The target is peptide methionine sulfoxide reductase MsrA from Actinomycetes.

Target sequence: MRNIFTLAQTDVHPTTHAVLGSNMRAEAGTGQEVIYLAAGCFWGVEKALWNTPGVVTTATGYMGGHSPNPTYEQVCSHSTGHAETVRVVFDTALTSAADLVRLFFEIHDPTQVGGQGNDIGDQYRSAIWTTTESQLHDAMALRAAYQEVLTERGFGPIQTDISAAPDGDSTARFWYAEDYHQQYLFKNPGGYECHARTGIACPALPHK

Starting minibinder sequence: LSPEDLADRARILELAKQQQPAIILQQAAYAAGDKEDYEKFNEQRFELHGAMMVISQRKLDRKRAAQ

Co-folded model of the target and the binder:
């Protein structure tokens, strides 16, 4: 049996997704795309996404900040500018960025300022980083449509930042989190999940 | 950064360093079927997280008061 010190302290980063069996570090292949989703604590966000049909792989990480090689402890201290983020690779024949962005809006409260649920800090902010212009346009359209519905229900402005993913040399790029954060809720099935959400469905984009 | 902001950052960093072993030991307890240790380390993780959130809320309140 592997001891906990070895699992937590090794230089080896597992590449095999514990639930999906895929390479969680793989580049998107033909017919696949990547999107990055930050919606509070990344443990529950990753679980929601790996349970979604058409998702090829997920990974937890840190994105959008200014510190290279961030650690969880540094991110928690609010010193890095990074958000807790999930990298999602998906098969465009089976799902779409629009479908994943709708799920994203439905699994958290995107109108909350300063955190998500009981999790307080800039690392828990709502954000989308896109890898294609079509993803960017769809995410913005969905934010606008969801804002109208939420405003009618008495919610405030959506706080979600939507932007193109930075280039691979940027410190704001996606940085994989520590191995004990990967598929956390598979490894700890009764573990923490943030349940903050609006309770309101995100409308689909008109027939496109 | 203010002296209060730097002190808060240092305290959160220390609490997060203490939380890391609780997370790892919780995962090991689950893999071993040790329900008692799983619940013990889950509670430690939760208490440390709560302490960090108290500090994070205080920092947010200071920022809002300064606006």
């Amino acid at each position: 049996m592997r001891n906990i010190f070895t699992l937590a302290q090794t230089d080896v980063h597992p590449t095999t997704h514990a639930v999906l069996g895929s390479n969680m570090r793989a580049e998107a292949g033909t017919g696949q795309e990547v999107i990055y989703l930050a919606a509070g604590c990344f443990w529950g966000v990753e679980k929601a996404l790996w349970n979604t049909p058409g998702v090829v792989t997920t990974a937890t990480g840190y994105m959008g900040g200014h510190s290279p090689n961030p650690t969880y402890e540094q991110v928690c201290s609010h010193s890095t500018g990074h958000a807790e983020t999930v990298r999602v690779v998906f098969d465009t024949a089976l799902t779409s960025a629009a479908d994943l962005v709708r799920l994203f809006f439905e699994i958290h409260d995107p109108t909350q300022v300063g955190g998500q649920g009981n999790d307080i800090g800039d690392q828990y902010r709502s954000a989308i980083w896109t890898t294609t212009e079509s993803q960017l346009h769809d995410a913005m359209a969905l934010r606008a449509a969801y804002q109208e519905v939420l405003t009618e229900r008495g919610f405030g402005p959506i706080q979600t930042d939507i932007s193109a993913a930075p280039d691979g040399d940027s410190t704001a790029r996606f940085w994989y989190a520590e191995d004990y954060h990967q598929q956390y809720l598979f490894k700890n099935p009764g573990g923490y999940e943030c349940h903050a959400r609006t309770g309101i469905a995100c409308p689909a984009l008109p027939h496109k | 950064l203010s002296p209060e902001d730097l002190a808060d950052r240092a305290r959160i960093l220390e609490l997060a360093k203490q939380q890391q072993p609780a997370i790892i030991l919780q995962q090991a307890a689950y893999a071993a079927g040790d329900k008692e240790d799983y619940e013990k380390f889950n509670e430690q993780r939760f208490e440390l997280h709560g302490a960090m959130m108290v500090i994070s809320q205080r920092k947010l309140d200071r920022k809002r008061a300064a606006q």

All structures and binding outcomes described here are computed predictions, not measurements.

## Trial 1: I23Y

What happens when binder I23 becomes tyrosine? I23Y is predicted to impair binding severely. On the first helix, I23 nestles against the target's aromatic W43, Y180 and Y184. The variant cannot be placed reliably, perhaps because a large ring with a polar tip fits this spot poorly. The starting sequence remains the working design, the one to beat.

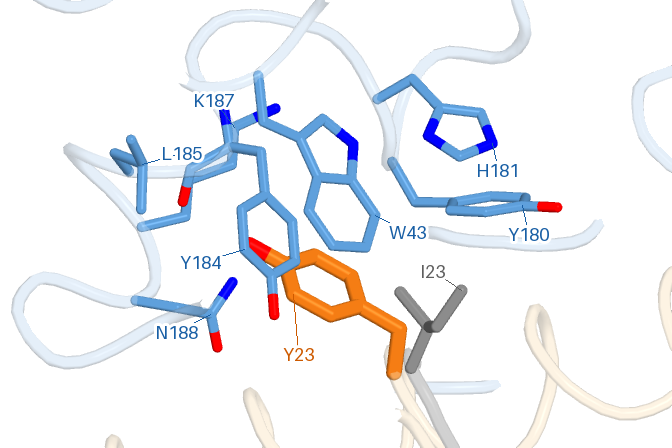
I23Y laid onto the earlier pose, with the old side chain gray, the new one orange and target residues, including W43, Y180 and Y184, blue. The close-ups each come from a single predicted structure, whose polar contacts are dashed; the discussion ignores those that don't recur across predictions.

## Trial 2: Q27N

Can binder Q27 be one carbon shorter? Q27N is expected to reduce affinity sharply. Glutamine hydrogen-bonds to the backbone of target Y180 and lies against Y180 and K187. Asparagine may lack that reach, though the model offers no dependable pose to check.

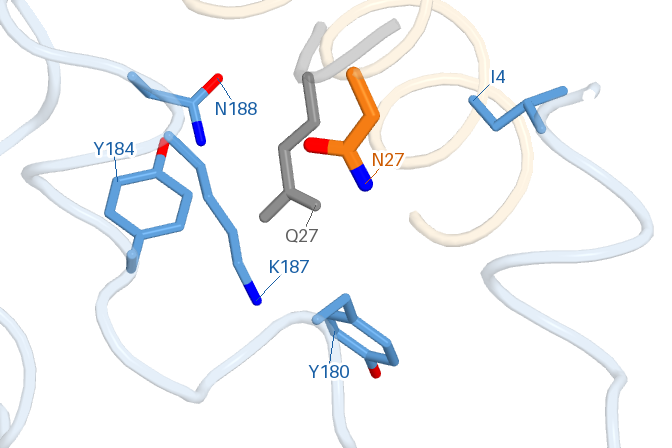
Q27N overlaid on the earlier pose near target Y180, K187 and N188.

## Trial 3: A28L, H49N and M53R

How do A28L, H49N and M53R fare together? They are predicted to impair binding greatly. Binder A28 has no steady partner, but H49 hydrogen-bonds to target D119, and M53 rests on target D119, I120 and Y124. Disturbing this loop is a plausible cause, although the variant's position is uncertain.

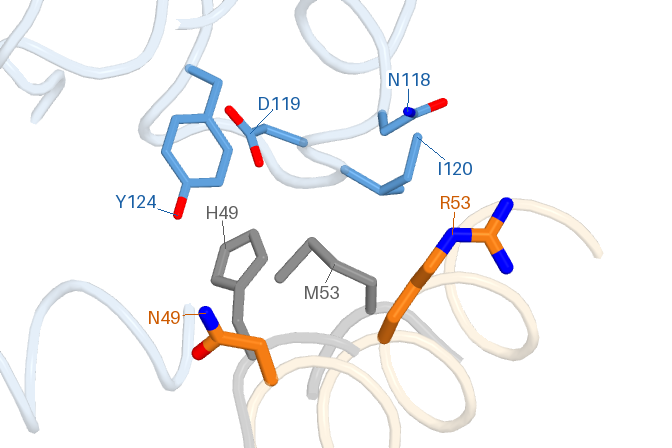
M53R and H49N superimposed on the earlier pose beside target D119, I120 and Y124.

## Trial 4: Q57Y

What does a ring do at binder position 57? A large reduction in affinity is expected from Q57Y. The glutamine only grazes target I120, and the variant has no clear placement, so the contacts do not explain the result.

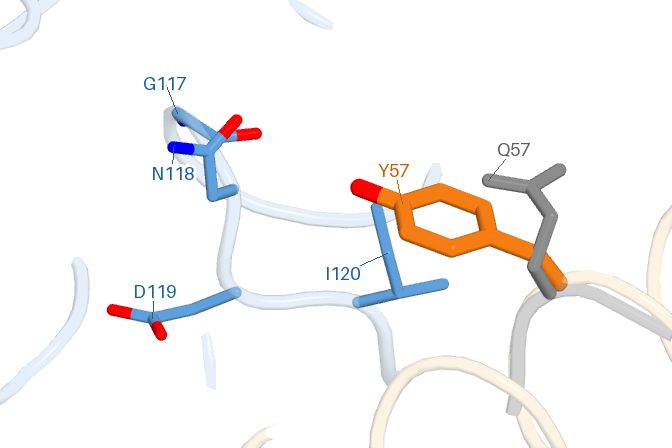
Q57Y laid onto the earlier pose near target N118, D119 and I120.

## Trial 5: R9Y, K17N and S56Q

What if R9Y, K17N and S56Q alter both helices? The combination is predicted to impair binding badly. Binder R9 lies against target S77 and S79, K17 meets target E73, and S56 hydrogen-bonds to target H78 and the I120 backbone. No convincing complex emerges, and any of the replacements could be responsible.

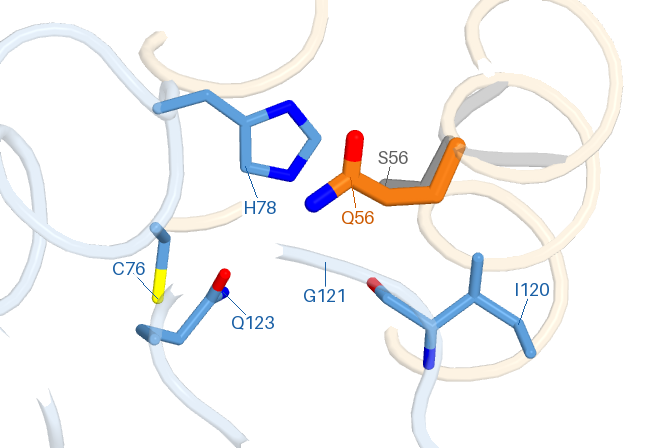
S56Q overlaid on the earlier pose near target H78 and I120.

## Trial 6: R45V, L60S and R64V

How does the second helix take R45V, L60S and R64V? Together they are expected to enhance affinity, and all three enter the working design.

Binder V45 sits against target W43 as arginine did, and a compact, uncharged side chain may suit that ring better. Binder L60 leaned on target G114 and I120, whereas S60 only brushes I120, and V64 gives up a faint touch on target V113. Elsewhere, binder N42 gains a hydrogen bond to the target's G190 backbone, A16 meets target Y72 and F46 meets target G191, while S56 loses its bond to the target's I120 backbone. The credit belongs to the set.

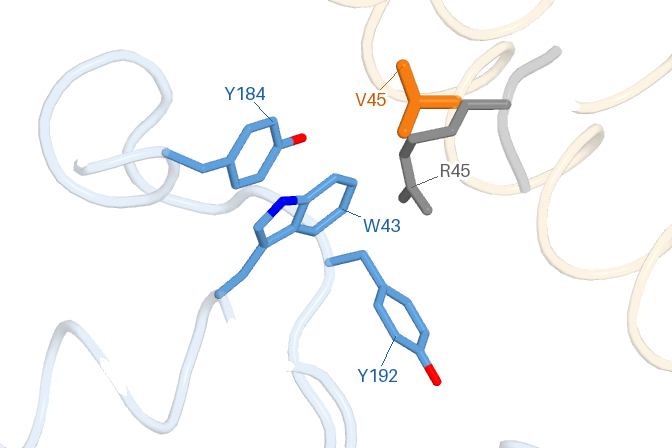
R45V beside target W43, Y184 and Y192.

## Trial 7: Y38N, N42D and S56L

What comes of Y38N, N42D and S56L? They are predicted to impair binding severely. Binder Y38 hydrogen-bonds to the backbone of target N188 and P189, while N38 hardly reaches N188. Binder D42 bonds to target N188 instead of the G190 backbone, and L56 keeps touching target I120 but loses the bond to H78. The lost polar contacts probably contribute.

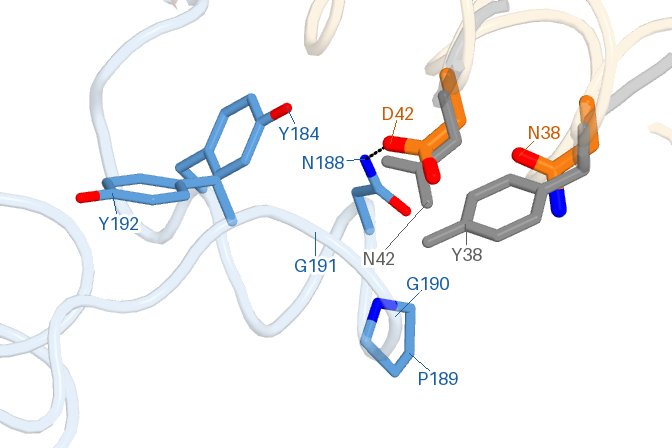
N42D and Y38N near target N188, P189 and G190.

## Trial 8: M53F

Can phenylalanine stand in for binder M53? M53F is expected to reduce affinity greatly. Methionine fits against target D119, I120 and Y124, whereas the variant finds no reliable pose. Both side chains are hydrophobic, which suggests that methionine's slim, flexible shape matters.

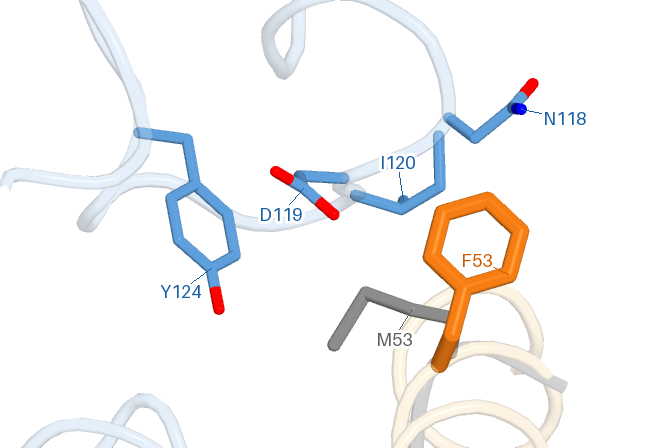
M53F superimposed on the earlier pose beside target D119, I120 and Y124.

## Trial 9: A28L

What does A28L do alone? It is predicted to leave binding essentially unchanged, and the working design keeps alanine. Neither side chain makes lasting contact with the target. This points toward H49N, M53R or both as the trouble in trial 3, although the background has since changed.

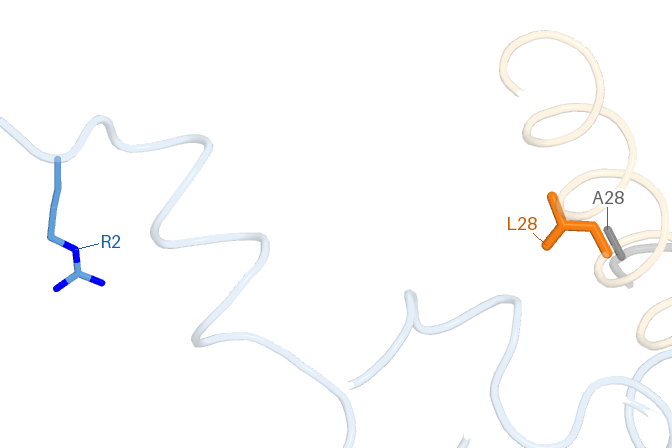
A28L shown with target R2.

## Trial 10: Q20F, M53I and S56M

How do the hydrophobic replacements Q20F, M53I and S56M perform? A steep reduction in affinity is expected. Binder Q20 rests on target Y180, while M53 and S56 share target I120. Branching at 53 or losing serine's hydrogen bond to target H78 could be costly, but the variant's placement is too uncertain to tell.

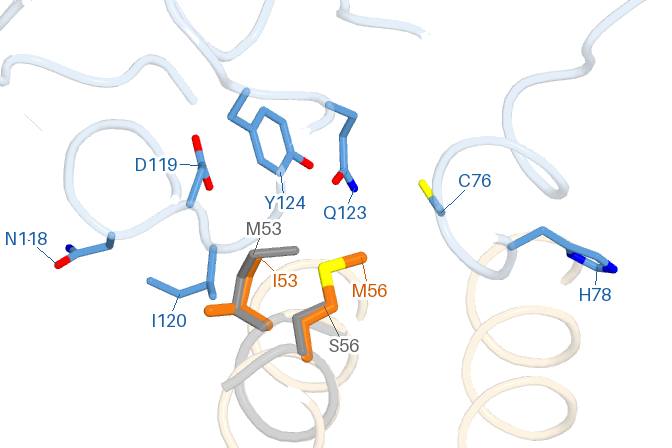
M53I and S56M near target H78, I120 and Y124.

## Trial 11: Y30L

Does binder position 30 need its ring? Y30L is predicted to impair binding. Tyrosine lies against target P189, while leucine contacts K187 instead, and binder Q26 loses its hydrogen bond to target Y184. Aromatic rings often pair well with proline, which may explain the preference.

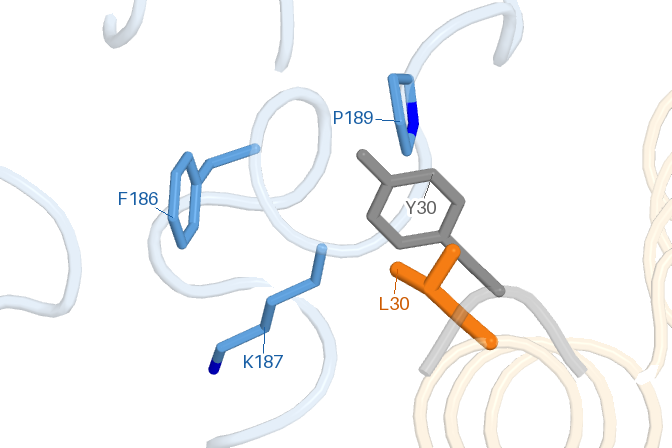
Y30L beside target F186, K187 and P189.

## Trial 12: I12T, I24W and M53H

What follows from I12T, I24W and M53H? The trio is expected to reduce affinity sharply. Binder I12 covers target C76 and S77, I24 touches target A8, and M53 sits against the target loop around I120. Added polarity or bulk could upset any of these contacts, and no trustworthy pose shows which.

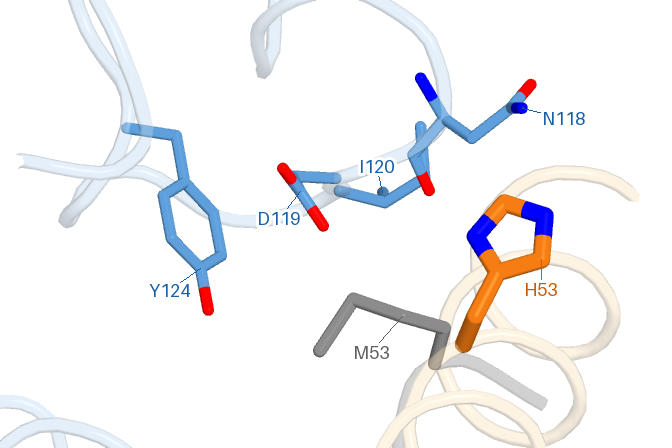
M53H near target D119, I120 and Y124.

## Trial 13: Q27W, A28W and H49N

What about Q27W and A28W alongside H49N? Binding is predicted to be heavily impaired. Binder Q27 hydrogen-bonds to the target's Y180 backbone, and H49 bonds to target D119 while touching Y192. The variant's pose is unresolved, so crowding by tryptophan and asparagine's shorter reach both remain possibilities.

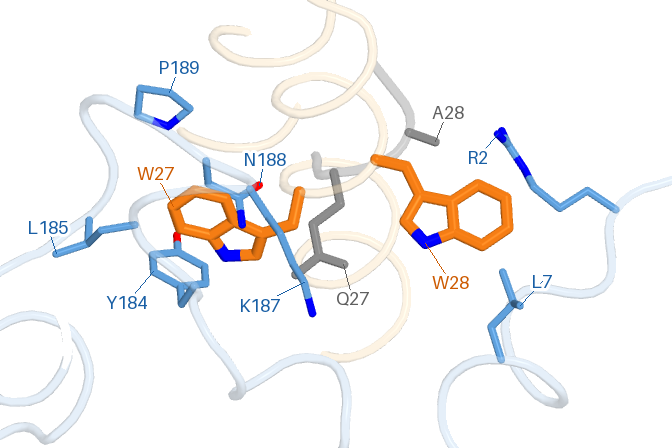
Q27W and A28W laid onto the earlier pose near target Y184, K187 and N188.

## Trial 14: Q19I, Q20R and Y30T

How does the first helix respond to Q19I, Q20R and Y30T? These replacements are expected to reduce affinity. Binder I19 touches target Y72 but cannot form glutamine's hydrogen bond, while R20 stays against target Y180. Binder T30 trades contact with target P189 for a hydrogen bond to the K187 backbone. As with Y30L, leaving the proline may be part of the cost.

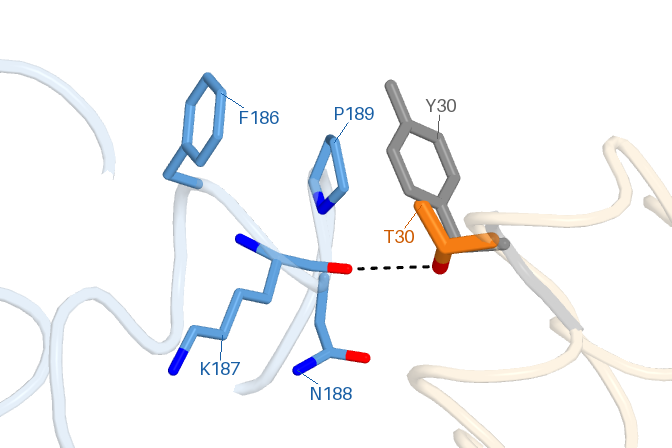
Y30T beside target K187, N188 and P189.

## Trial 15: I23Q, S56T and K59S

Where do I23Q, S56T and K59S lead? They are predicted to impair binding severely. In the working design, binder S56 and K59 hydrogen-bond to target H78, and I23 sits among target W43, Y180 and Y184. A polar amide may be unwelcome among those rings, but I23Q is not isolated here and the new contacts are uncertain.

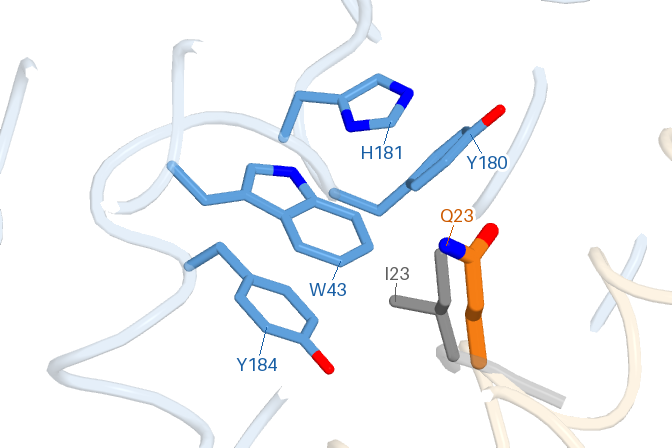
I23Q overlaid on the earlier pose among target W43, Y180 and Y184.

## Trial 16: V45A

Can binder position 45 be smaller still? V45A is expected to reduce affinity greatly. Valine presses against target W43, and with alanine the model settles on no clear complex. Apparently this position needs enough nonpolar bulk to reach the tryptophan.

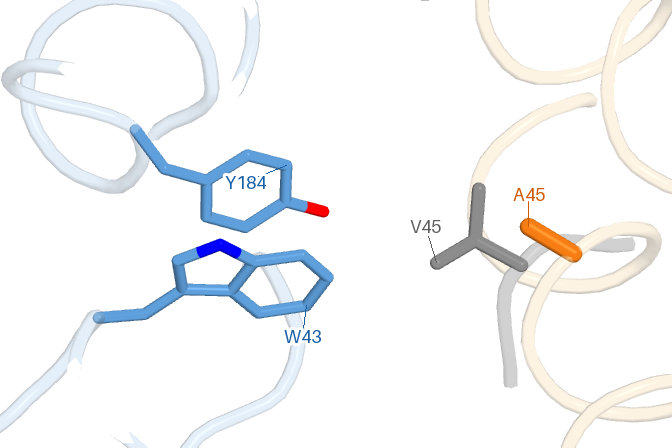
V45A superimposed on the earlier pose beside target W43 and Y184.

## Trial 17: Q27N, Y30N and M53Q

What do the amides of Q27N, Y30N and M53Q bring? The set is predicted to impair binding. Binder N27 keeps contact with target K187 but loses the hydrogen bonds to Y180 and N188. Binder N30 leaves target P189 to bond with the K187 backbone, and Q53 swaps methionine's packing for a bond to the target's I120 backbone. The new bonds seem not to repay the losses. The setback is milder than for Q27N alone in the starting design, a difference the contacts leave unexplained.

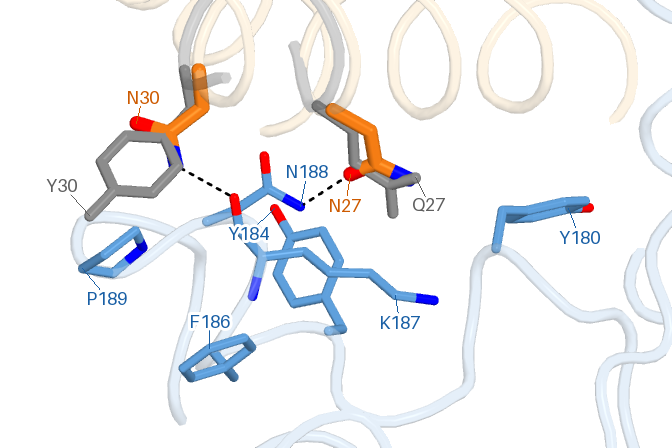
Q27N and Y30N near target Y180, K187, N188 and P189.

## Trial 18: Q20I

What happens when binder Q20 becomes isoleucine? Q20I is predicted to improve binding and joins the working design. Glutamine touched target Y180, whereas isoleucine contacts both Y72 and Y180, and binder I24 regains contact with target Y180. A branched hydrocarbon plausibly suits these rings, enough to outweigh binder A16 parting from target Y72 and binder K59 losing its hydrogen bonds to target S77 and H78.

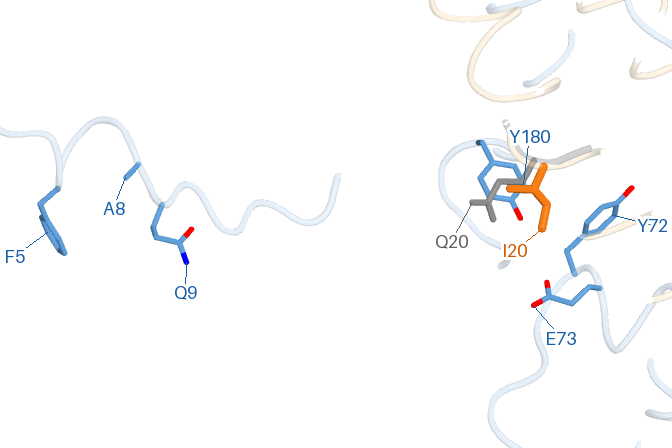
Q20I beside target Y72, E73 and Y180.

## What MsrA wants from a binder

The best design overall carries Q20I, R45V, L60S and R64V, which together are expected to enhance affinity greatly over the start.

Final sequence: LSPEDLADRARILELAKQQIPAIILQQAAYAAGDKEDYEKFNEQVFELHGAMMVISQRKSDRKVAAQ

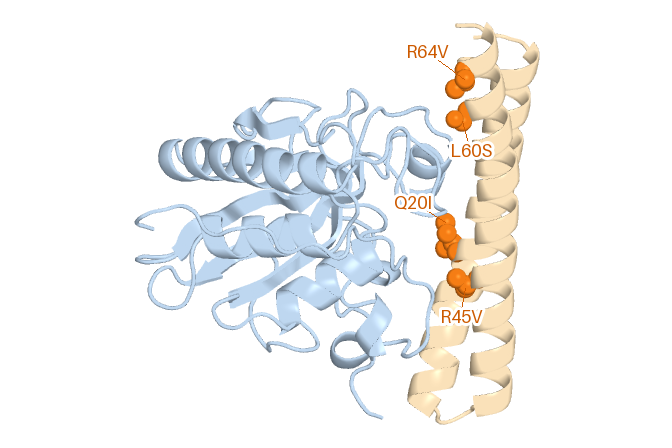
The final complex, with the target pale blue, the binder pale orange and the side chains changed by Q20I, R45V, L60S and R64V as orange spheres.

The predictions favor medium-sized, branched hydrophobic side chains against the target's aromatic W43, Y72, Y180 and Y184, supplied by binder I20, I23 and V45. They also favor a flexible methionine at 53 against target D119, I120 and Y124, and tyrosine at 30 against target P189.

Around these contacts, the preferred designs keep their hydrogen-bonding residues: binder Q19 for target Y72, Q26 for Y184, H49 for D119 and S56 for H78, with binder Q27, Y38 and N42 along the target loop from N188 to G190. Apart from Q27, support for these comes from modelled contacts or combined replacements, so their individual importance is less certain.

The predictions argue against the aromatic replacements tried at binder positions 23, 53 and 57, against shortening Q27 or V45, and against giving up the ring at 30. Hydrophobicity seems to help only when size and shape also match the target.